The target was a pyridoxamine 5'-phosphate oxidase N-terminal domain-containing protein, possibly just one domain of it. Its binding site spanned several strands, their neighboring loops and flanking helices.

Target sequence: MDMPQEVMDLIQEEPLVFAGTSGRDGVPNVSPKGSITVLEKDKLVFAEIASPHTATNLKENPNISLYVLNKDRSKGFQIKGKATLMDSGPIYENISKALKEKMPQLPKANYAVLVDVKEIFSYKR

Starting nanobody: QVQLVESGGGLVQAGGSLRLSCAASGFTSPVETLYWYRQAPGKEREWVAAILWVIKKTEYADSVKGRFTISRDNAKNTVYLQMNSLKPEDTAVYYCYVYKNGEYWGQGTQVTVSA

A model of the two together, with the target as the first chain:
Amino acid sequence: MDMPQEVMDLIQEEPLVFAGTSGRDGVPNVSPKGSITVLEKDKLVFAEIASPHTATNLKENPNISLYVLNKDRSKGFQIKGKATLMDSGPIYENISKALKEKMPQLPKANYAVLVDVKEIFSYKR
Amino acid sequence: QVQLVESGGGLVQAGGSLRLSCAASGFTSPVETLYWYRQAPGKEREWVAAILWVIKKTEYADSVKGRFTISRDNAKNTVYLQMNSLKPEDTAVYYCYVYKNGEYWGQGTQVTVSA
Repeated sequence: MDMPQEVMDLIQEEPLVFAGTSGRDGVPNVSPKGSITVLEKDKLVFAEIASPHTATNLKENPNISLYVLNKDRSKGFQIKGKATLMDSGPIYENISKALKEKMPQLPKANYAVLVDVKEIFSYKR
Repeated sequence: QVQLVESGGGLVQAGGSLRLSCAASGFTSPVETLYWYRQAPGKEREWVAAILWVIKKTEYADSVKGRFTISRDNAKNTVYLQMNSLKPEDTAVYYCYVYKNGEYWGQGTQVTVSA
């Protein structure tokens, strides 16, 4: 599904981002993510640096839930979708370059995580 | 059938200009994010520019900043790369790349810049 403009606008404002995943055993994992961008109206990408649980889970179960929250925490969105892990190619190279320029002290990303957006829930007010 | 077709390459003297086009067809929705790559003989393919039209953002490799401009024509589903102040080191095959429900590369267009 296409994201509403307000969701895409929030993503461009350097939000707080948390990724929820689970593997085949259904045990949930939640971890913060340091970067996210809009690739298409229905697609997001974020860098996965050093969260082996996120990557391990997504290899077994591509379902992902992202919570995106503005800096003052007055509004947030849960974005549910299907994830594809990429460790090479233009999308991976672009997100890796952006990460290196913004946060040069961090290690190289293990993956670009491409999210095909399926559902959005608003948590304003 | 999904297809990306580059055009506009050719031979030009250093300091000249060229405008490349990448026409996208067969996609179920408009292409709004597109990457330009190039590959010089004996070198690995390298990123040149990107347009993320959904968020009105353009990005450039340091080697082309200020000389190249990427743009999009919504009506024609076509992305352009305007290349100015061309140098011999810009000589390469230029490719466009799109991700929709898979990866798609164009077949490339040759750009040759003579000294």

All structures and binding effects here were computational predictions, with no experimental measurements behind them. Nanobody residues are numbered sequentially along the chain.

In the starting model, the binder's E32, T33 and K100 gathered around target E40, while V54 and I55 in CDR2 lay against target V38. Binder Y35, Y37, Y97 and W105 surrounded target P90, and Y99 covered a nonpolar patch nearby. This design was the first lead, and each mutant was made from and compared with the current lead.

The first mutant combined Y97R and Y99W in CDR3 and was computed to be strongly unfavorable. Y97 had rested on target P90, and Y99 on target M86, I91 and L114. The mutant could not be placed reliably, so its contacts were unknown. A charge and a larger ring may have fitted these nonpolar surfaces poorly.

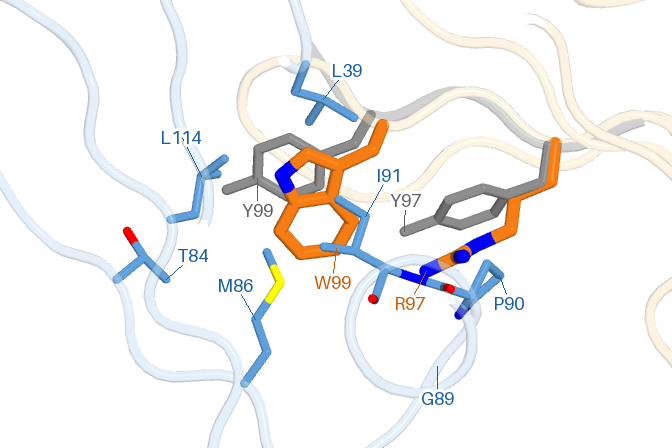
Y97R and Y99W laid onto the earlier pose near target M86, P90, I91 and L114, with old side chains gray, new ones orange and target residues blue. Dashes in these pictures mark polar contacts in a single prediction; some don't hold up in repeat predictions, and the text doesn't count them.

With T33L and Y99L, the modelled interface deteriorated sharply, leaving no trustworthy pose. T33 in CDR1 had hydrogen-bonded to the backbone of target L39, which a leucine side chain cannot do. Leucine at 99 also offered less surface than tyrosine. Either loss could have been responsible.

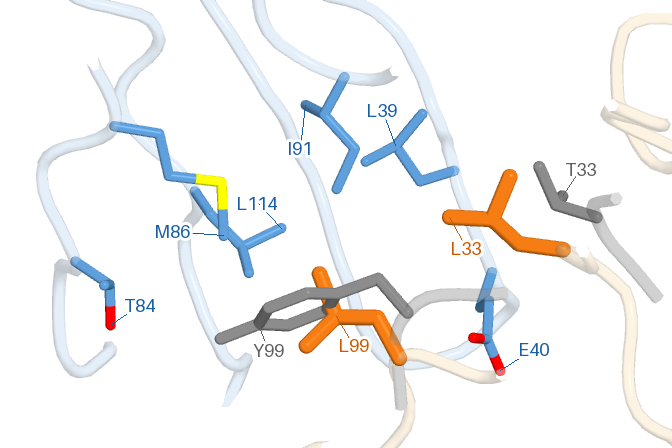
T33L and Y99L near target L39, E40, M86, I91 and L114.

Y35L, I55V, E59D and Y97P together were expected to hurt badly, and the binding mode became uncertain. The edits removed two rings from target P90, trimmed a side chain on target V38 and shortened the acid that had hydrogen-bonded to target N94. Their effects could not be separated.

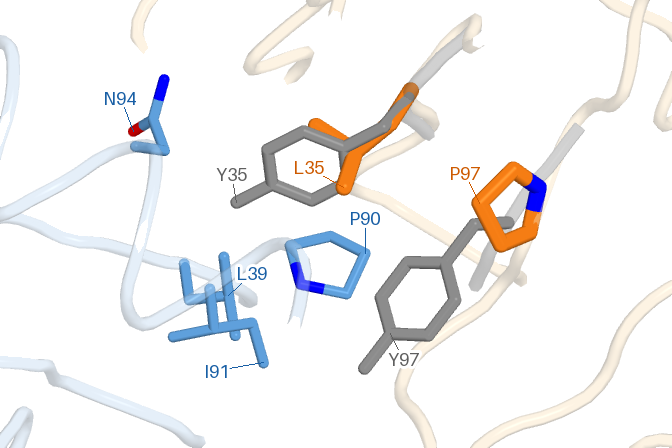
Y35L and Y97P laid onto the earlier pose beside target P90, I91 and N94.

V54L alone, in CDR2, was computed to be favorable. Leucine kept valine's packing on target V38, E40 and K41, although it lost target M8. Meanwhile, binder E32 packed against target E40 and no longer showed a close approach of like charges. The longer side chain may have seated this region more comfortably. This mutant became the current lead.

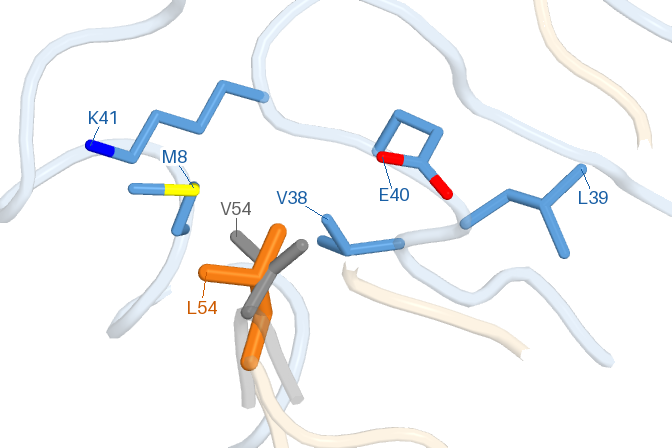
V54L among target M8, V38, E40 and K41.

The combination of T33Y, Y35R, Y97F and E103D proved highly unfavorable in the computation, with no dependable pose. It put a bulky ring where T33 had met the target's L39 backbone, and a charge where Y35 had covered target P90 and N94. These seemed likelier causes than the conservative edits at 97 and at 103, which had only grazed target P90.

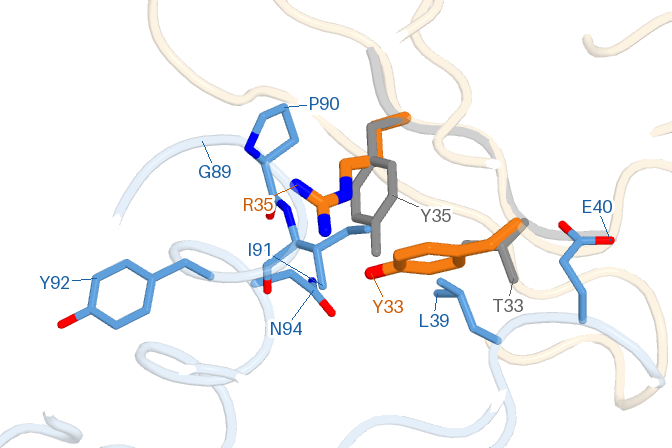
T33Y and Y35R laid onto the earlier pose near target L39, E40, P90 and N94.

K100R, a single CDR3 edit, was expected to hurt. Arginine retained the packing and salt bridge with target E40, but the backbone hydrogen bond to target K43 disappeared. Keeping the charge was not enough here, perhaps because the broader side chain shifted the loop.

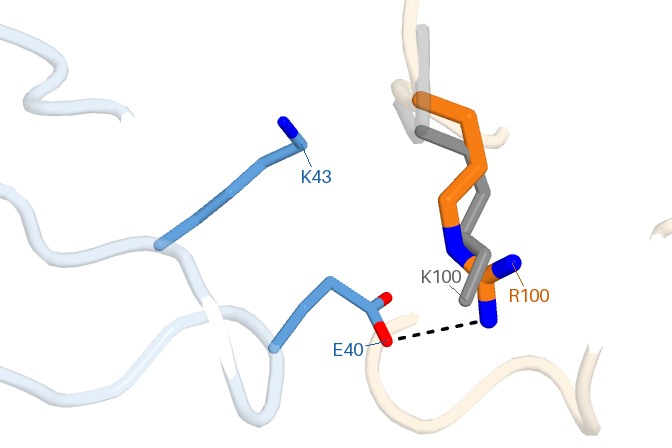
K100R beside target E40 and K43.

A mutant carrying L54F, I55G, Y97F and Y99I showed a severe deterioration of the modelled interface and had no clear placement. Glycine removed the side chain that had touched target Q12 and V38, while isoleucine replaced the ring over target M86, I91 and L114. Lost packing was a plausible cause, though no edit was isolated.

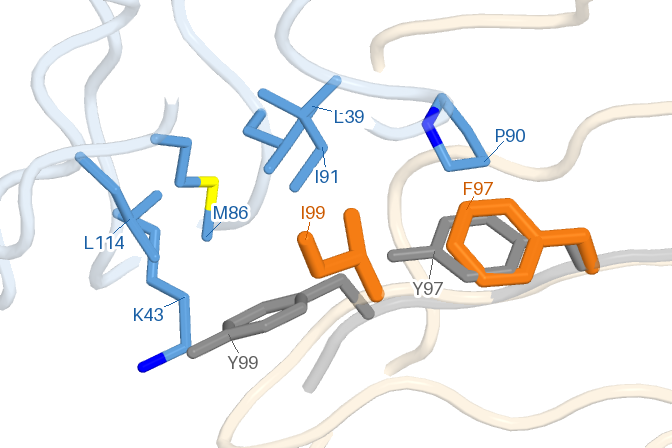
Y97F and Y99I laid onto the earlier pose near target M86, P90, I91 and L114.

T33F, Y35T, A50E and Y97F were jointly computed to be very unfavorable, and the pose was unresolved. Position 33 lost its hydrogen-bonding hydroxyl, position 35 lost its ring on target P90, and an acid replaced an alanine at the fringe of target N94. Any of these might have disturbed the fit.

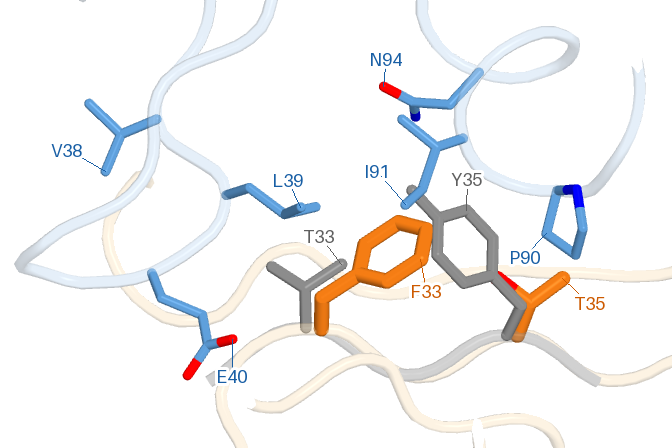
T33F and Y35T near target L39, E40, P90 and N94.

Pairing L52N with Y97F made the modelled interface deteriorate. L52 in CDR2 had only brushed target T37 and V38, whereas asparagine hydrogen-bonded to the V38 backbone. F97 still packed on target P90. However, binder E32 and T33 both lost their backbone hydrogen bonds to target E40, which may have outweighed the gains.

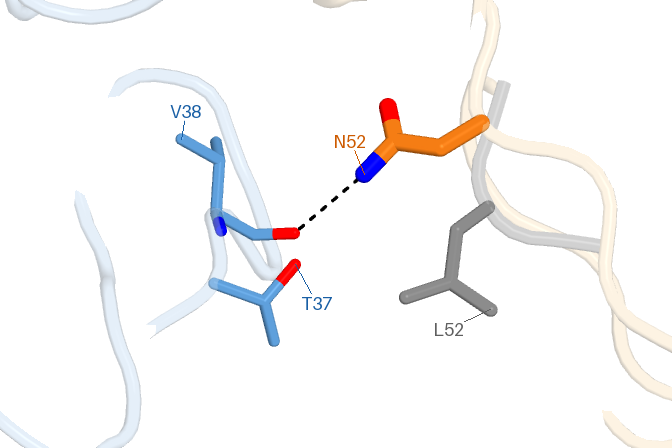
L52N beside target T37 and V38.

E32D, Y35F, I55R and Y99F were expected to hurt greatly as a set, and no credible pose emerged. Both aromatic edits kept the ring but dropped its hydroxyl, the acid beside target E40 was shortened, and a long cation replaced the isoleucine on target V38. The earlier contacts did not single out a cause.

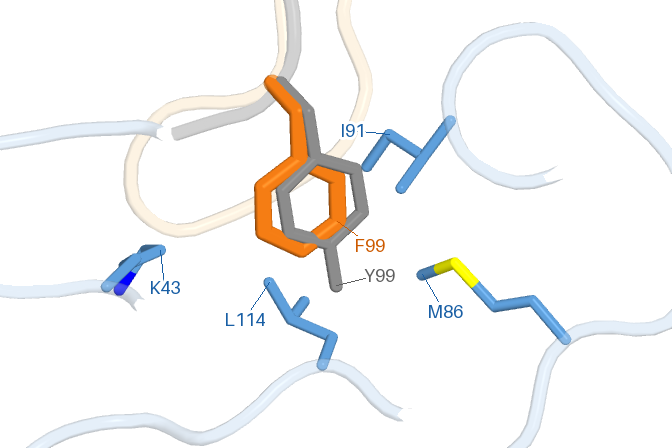
Y99F near target K43, M86, I91 and L114.

L54A, E59L, Y97W and K100N came out unfavorable in the computation. Alanine no longer reached target V38, leucine gave up the hydrogen bond to target N94, and asparagine lost all of lysine's steady contacts, including the salt bridge. Binder E32 also lost its backbone bond and again brought its charge near target E40. W97 added contact with target I91, apparently too little to compensate.

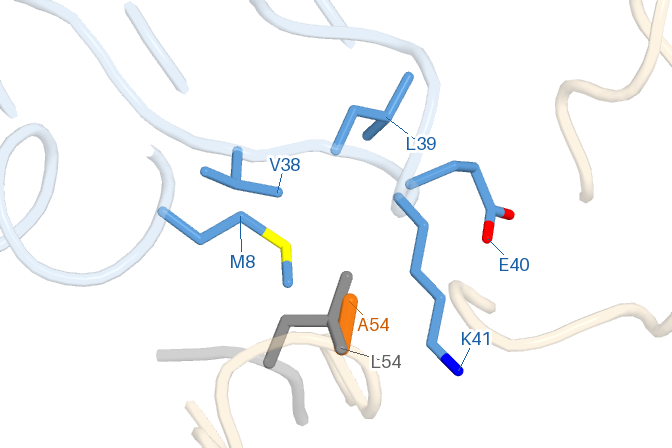
L54A near target V38, E40 and K41.

E32A with G102R left the modelled interface essentially unchanged. Alanine lost some packing on target E40 but kept the backbone hydrogen bond, suggesting that the glutamate side chain was dispensable. Position 102 made no lasting target contact with either residue. Neither edit was carried forward.

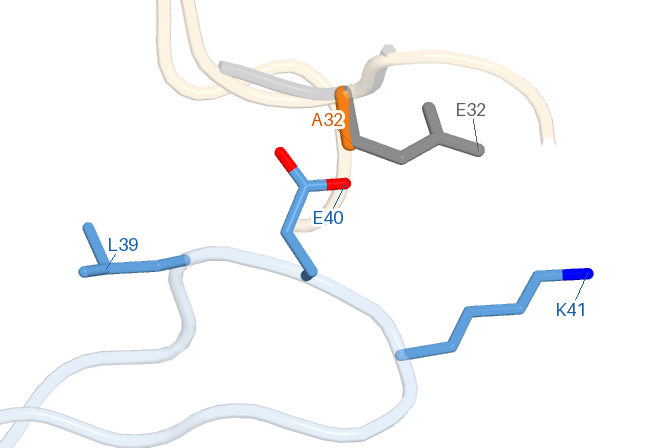
E32A beside target L39, E40 and K41.

On its own, K100L was computed to be unfavorable. Leucine preserved the packing on target E40 and the backbone bond to target K43, but could not form a salt bridge. Farther away, binder E59 lost its hydrogen bond to target N94 and approached the similarly charged target E101. Both local and distant changes may have mattered.

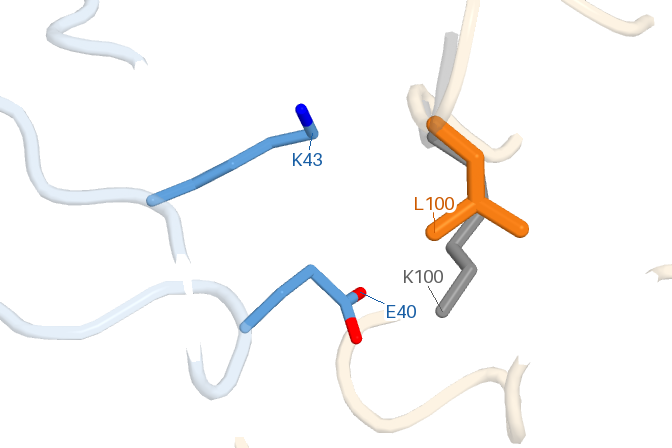
K100L beside target E40 and K43.

K100H was expected to hurt substantially, and the model no longer settled on a pose. Histidine is shorter than lysine and usually neutral, making it a poor partner for target E40. That alone did not explain why it fared so much worse than the uncharged leucine.

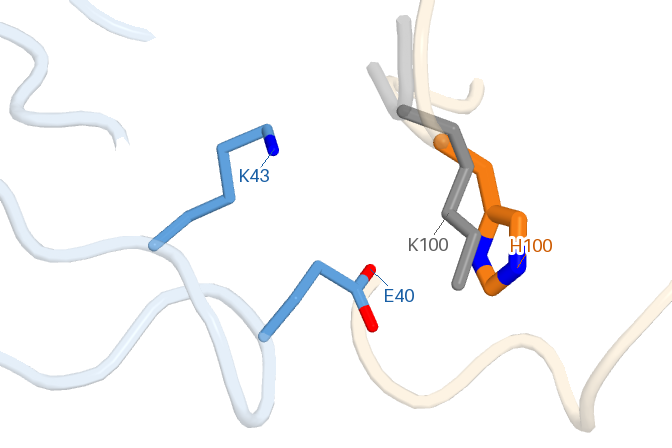
K100H near target E40 and K43.

When E32A was combined with L52F, the modelled interface improved. A32 kept the backbone bond to target E40, and F52 turned a glancing contact into packing on target T37 and N94. Binder Y35 and Y99 gained target L39, and L54 reached target M8, though Y35 left target P90 and K100 lost its bond to target K43. Since E32A had appeared in a neutral mutant, the larger ring was the likelier contributor, but it was never tested alone. Both edits passed into the current lead.

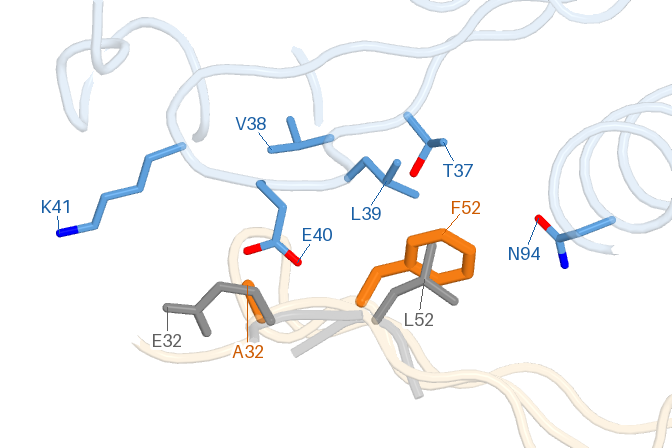
L52F and E32A near target T37, L39, E40 and N94.

K56H and K57R in CDR2 were computed to be roughly neutral. Position 56 skimmed target Q12 both before and after, while R57 gained only faint contacts with target I11, Q12, E14, I36 and T37. Such peripheral contacts seemed to add little, and the current lead stood.

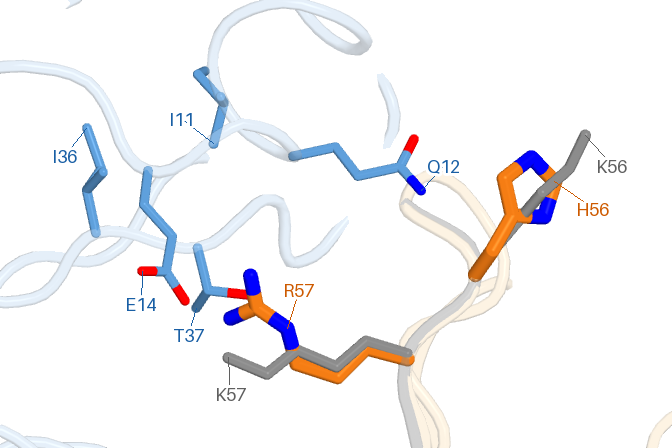
K56H and K57R near target I11, Q12, E14, I36 and T37.

T28S, I55Q, K100R and N101D together were expected to help. Q55 kept the backbone hydrogen bond to target Q12 and packed on target T37 and V38, a mixed surface that plausibly suited glutamine. R100 packed on target E40 without a salt bridge and regained the backbone bond to target K43. S28 and D101 had no stable target contacts. Binder Y35 returned to target P90, and F52 traded target N94 for L39. K100R had been unfavorable alone in an earlier lead, so its contribution remained uncertain. All four edits were kept.

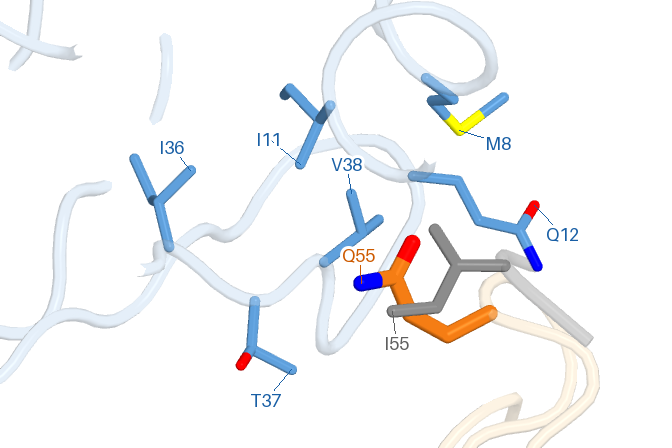
I55Q among target Q12, T37 and V38.

This mutant was the best design overall, with a confidently modelled interface computed to be far more favorable than the starting one. It carried T28S, E32A, L52F, V54L, I55Q, K100R and N101D.

Final sequence: QVQLVESGGGLVQAGGSLRLSCAASGFSSPVATLYWYRQAPGKEREWVAAIFWLQKKTEYADSVKGRFTISRDNAKNTVYLQMNSLKPEDTAVYYCYVYRDGEYWGQGTQVTVSA

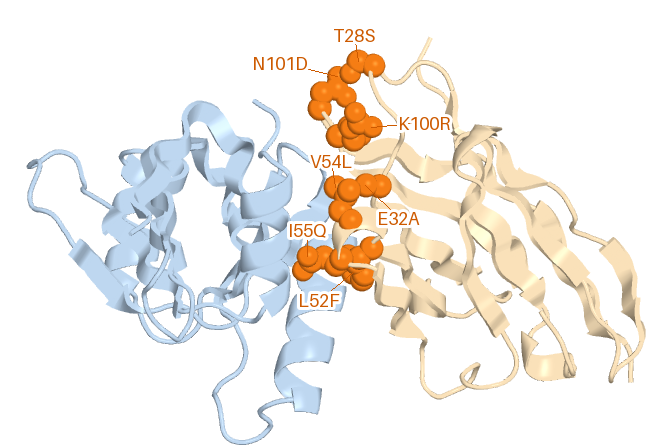
The final complex, with the target pale blue, the binder pale orange and side chains that differ from the start shown as orange spheres.

Overall, the predictions favored backbone hydrogen bonds along target L39 and E40, supported by a small hydroxyl-bearing threonine at binder position 33, with alanine sufficient at 32. They favored generous nonpolar packing beside that strand, from phenylalanine at 52 and leucine at 54, and accommodated glutamine at 55. Aromatics at binder positions 35, 37, 97 and 105 covered target P90, Y99 covered target M86, I91 and L114, and W47 lay on target K97. Binder Y37 and E59 supplied hydrogen bonds to target E93 and N94. Position 100 fared best with a long basic side chain near target E40, though the choice between lysine and arginine appeared to depend on context.

The predictions argued against leucine or histidine at 100. They also discouraged enlarging T33 or replacing Y35, Y97 or Y99, although those edits were only tried in combinations. Acids close to target E40 or E101 deserved caution, and binder D62 still sat near E101 in the final model. New contacts appeared to be worth little when they were glancing or came at the cost of the backbone bonds to target E40.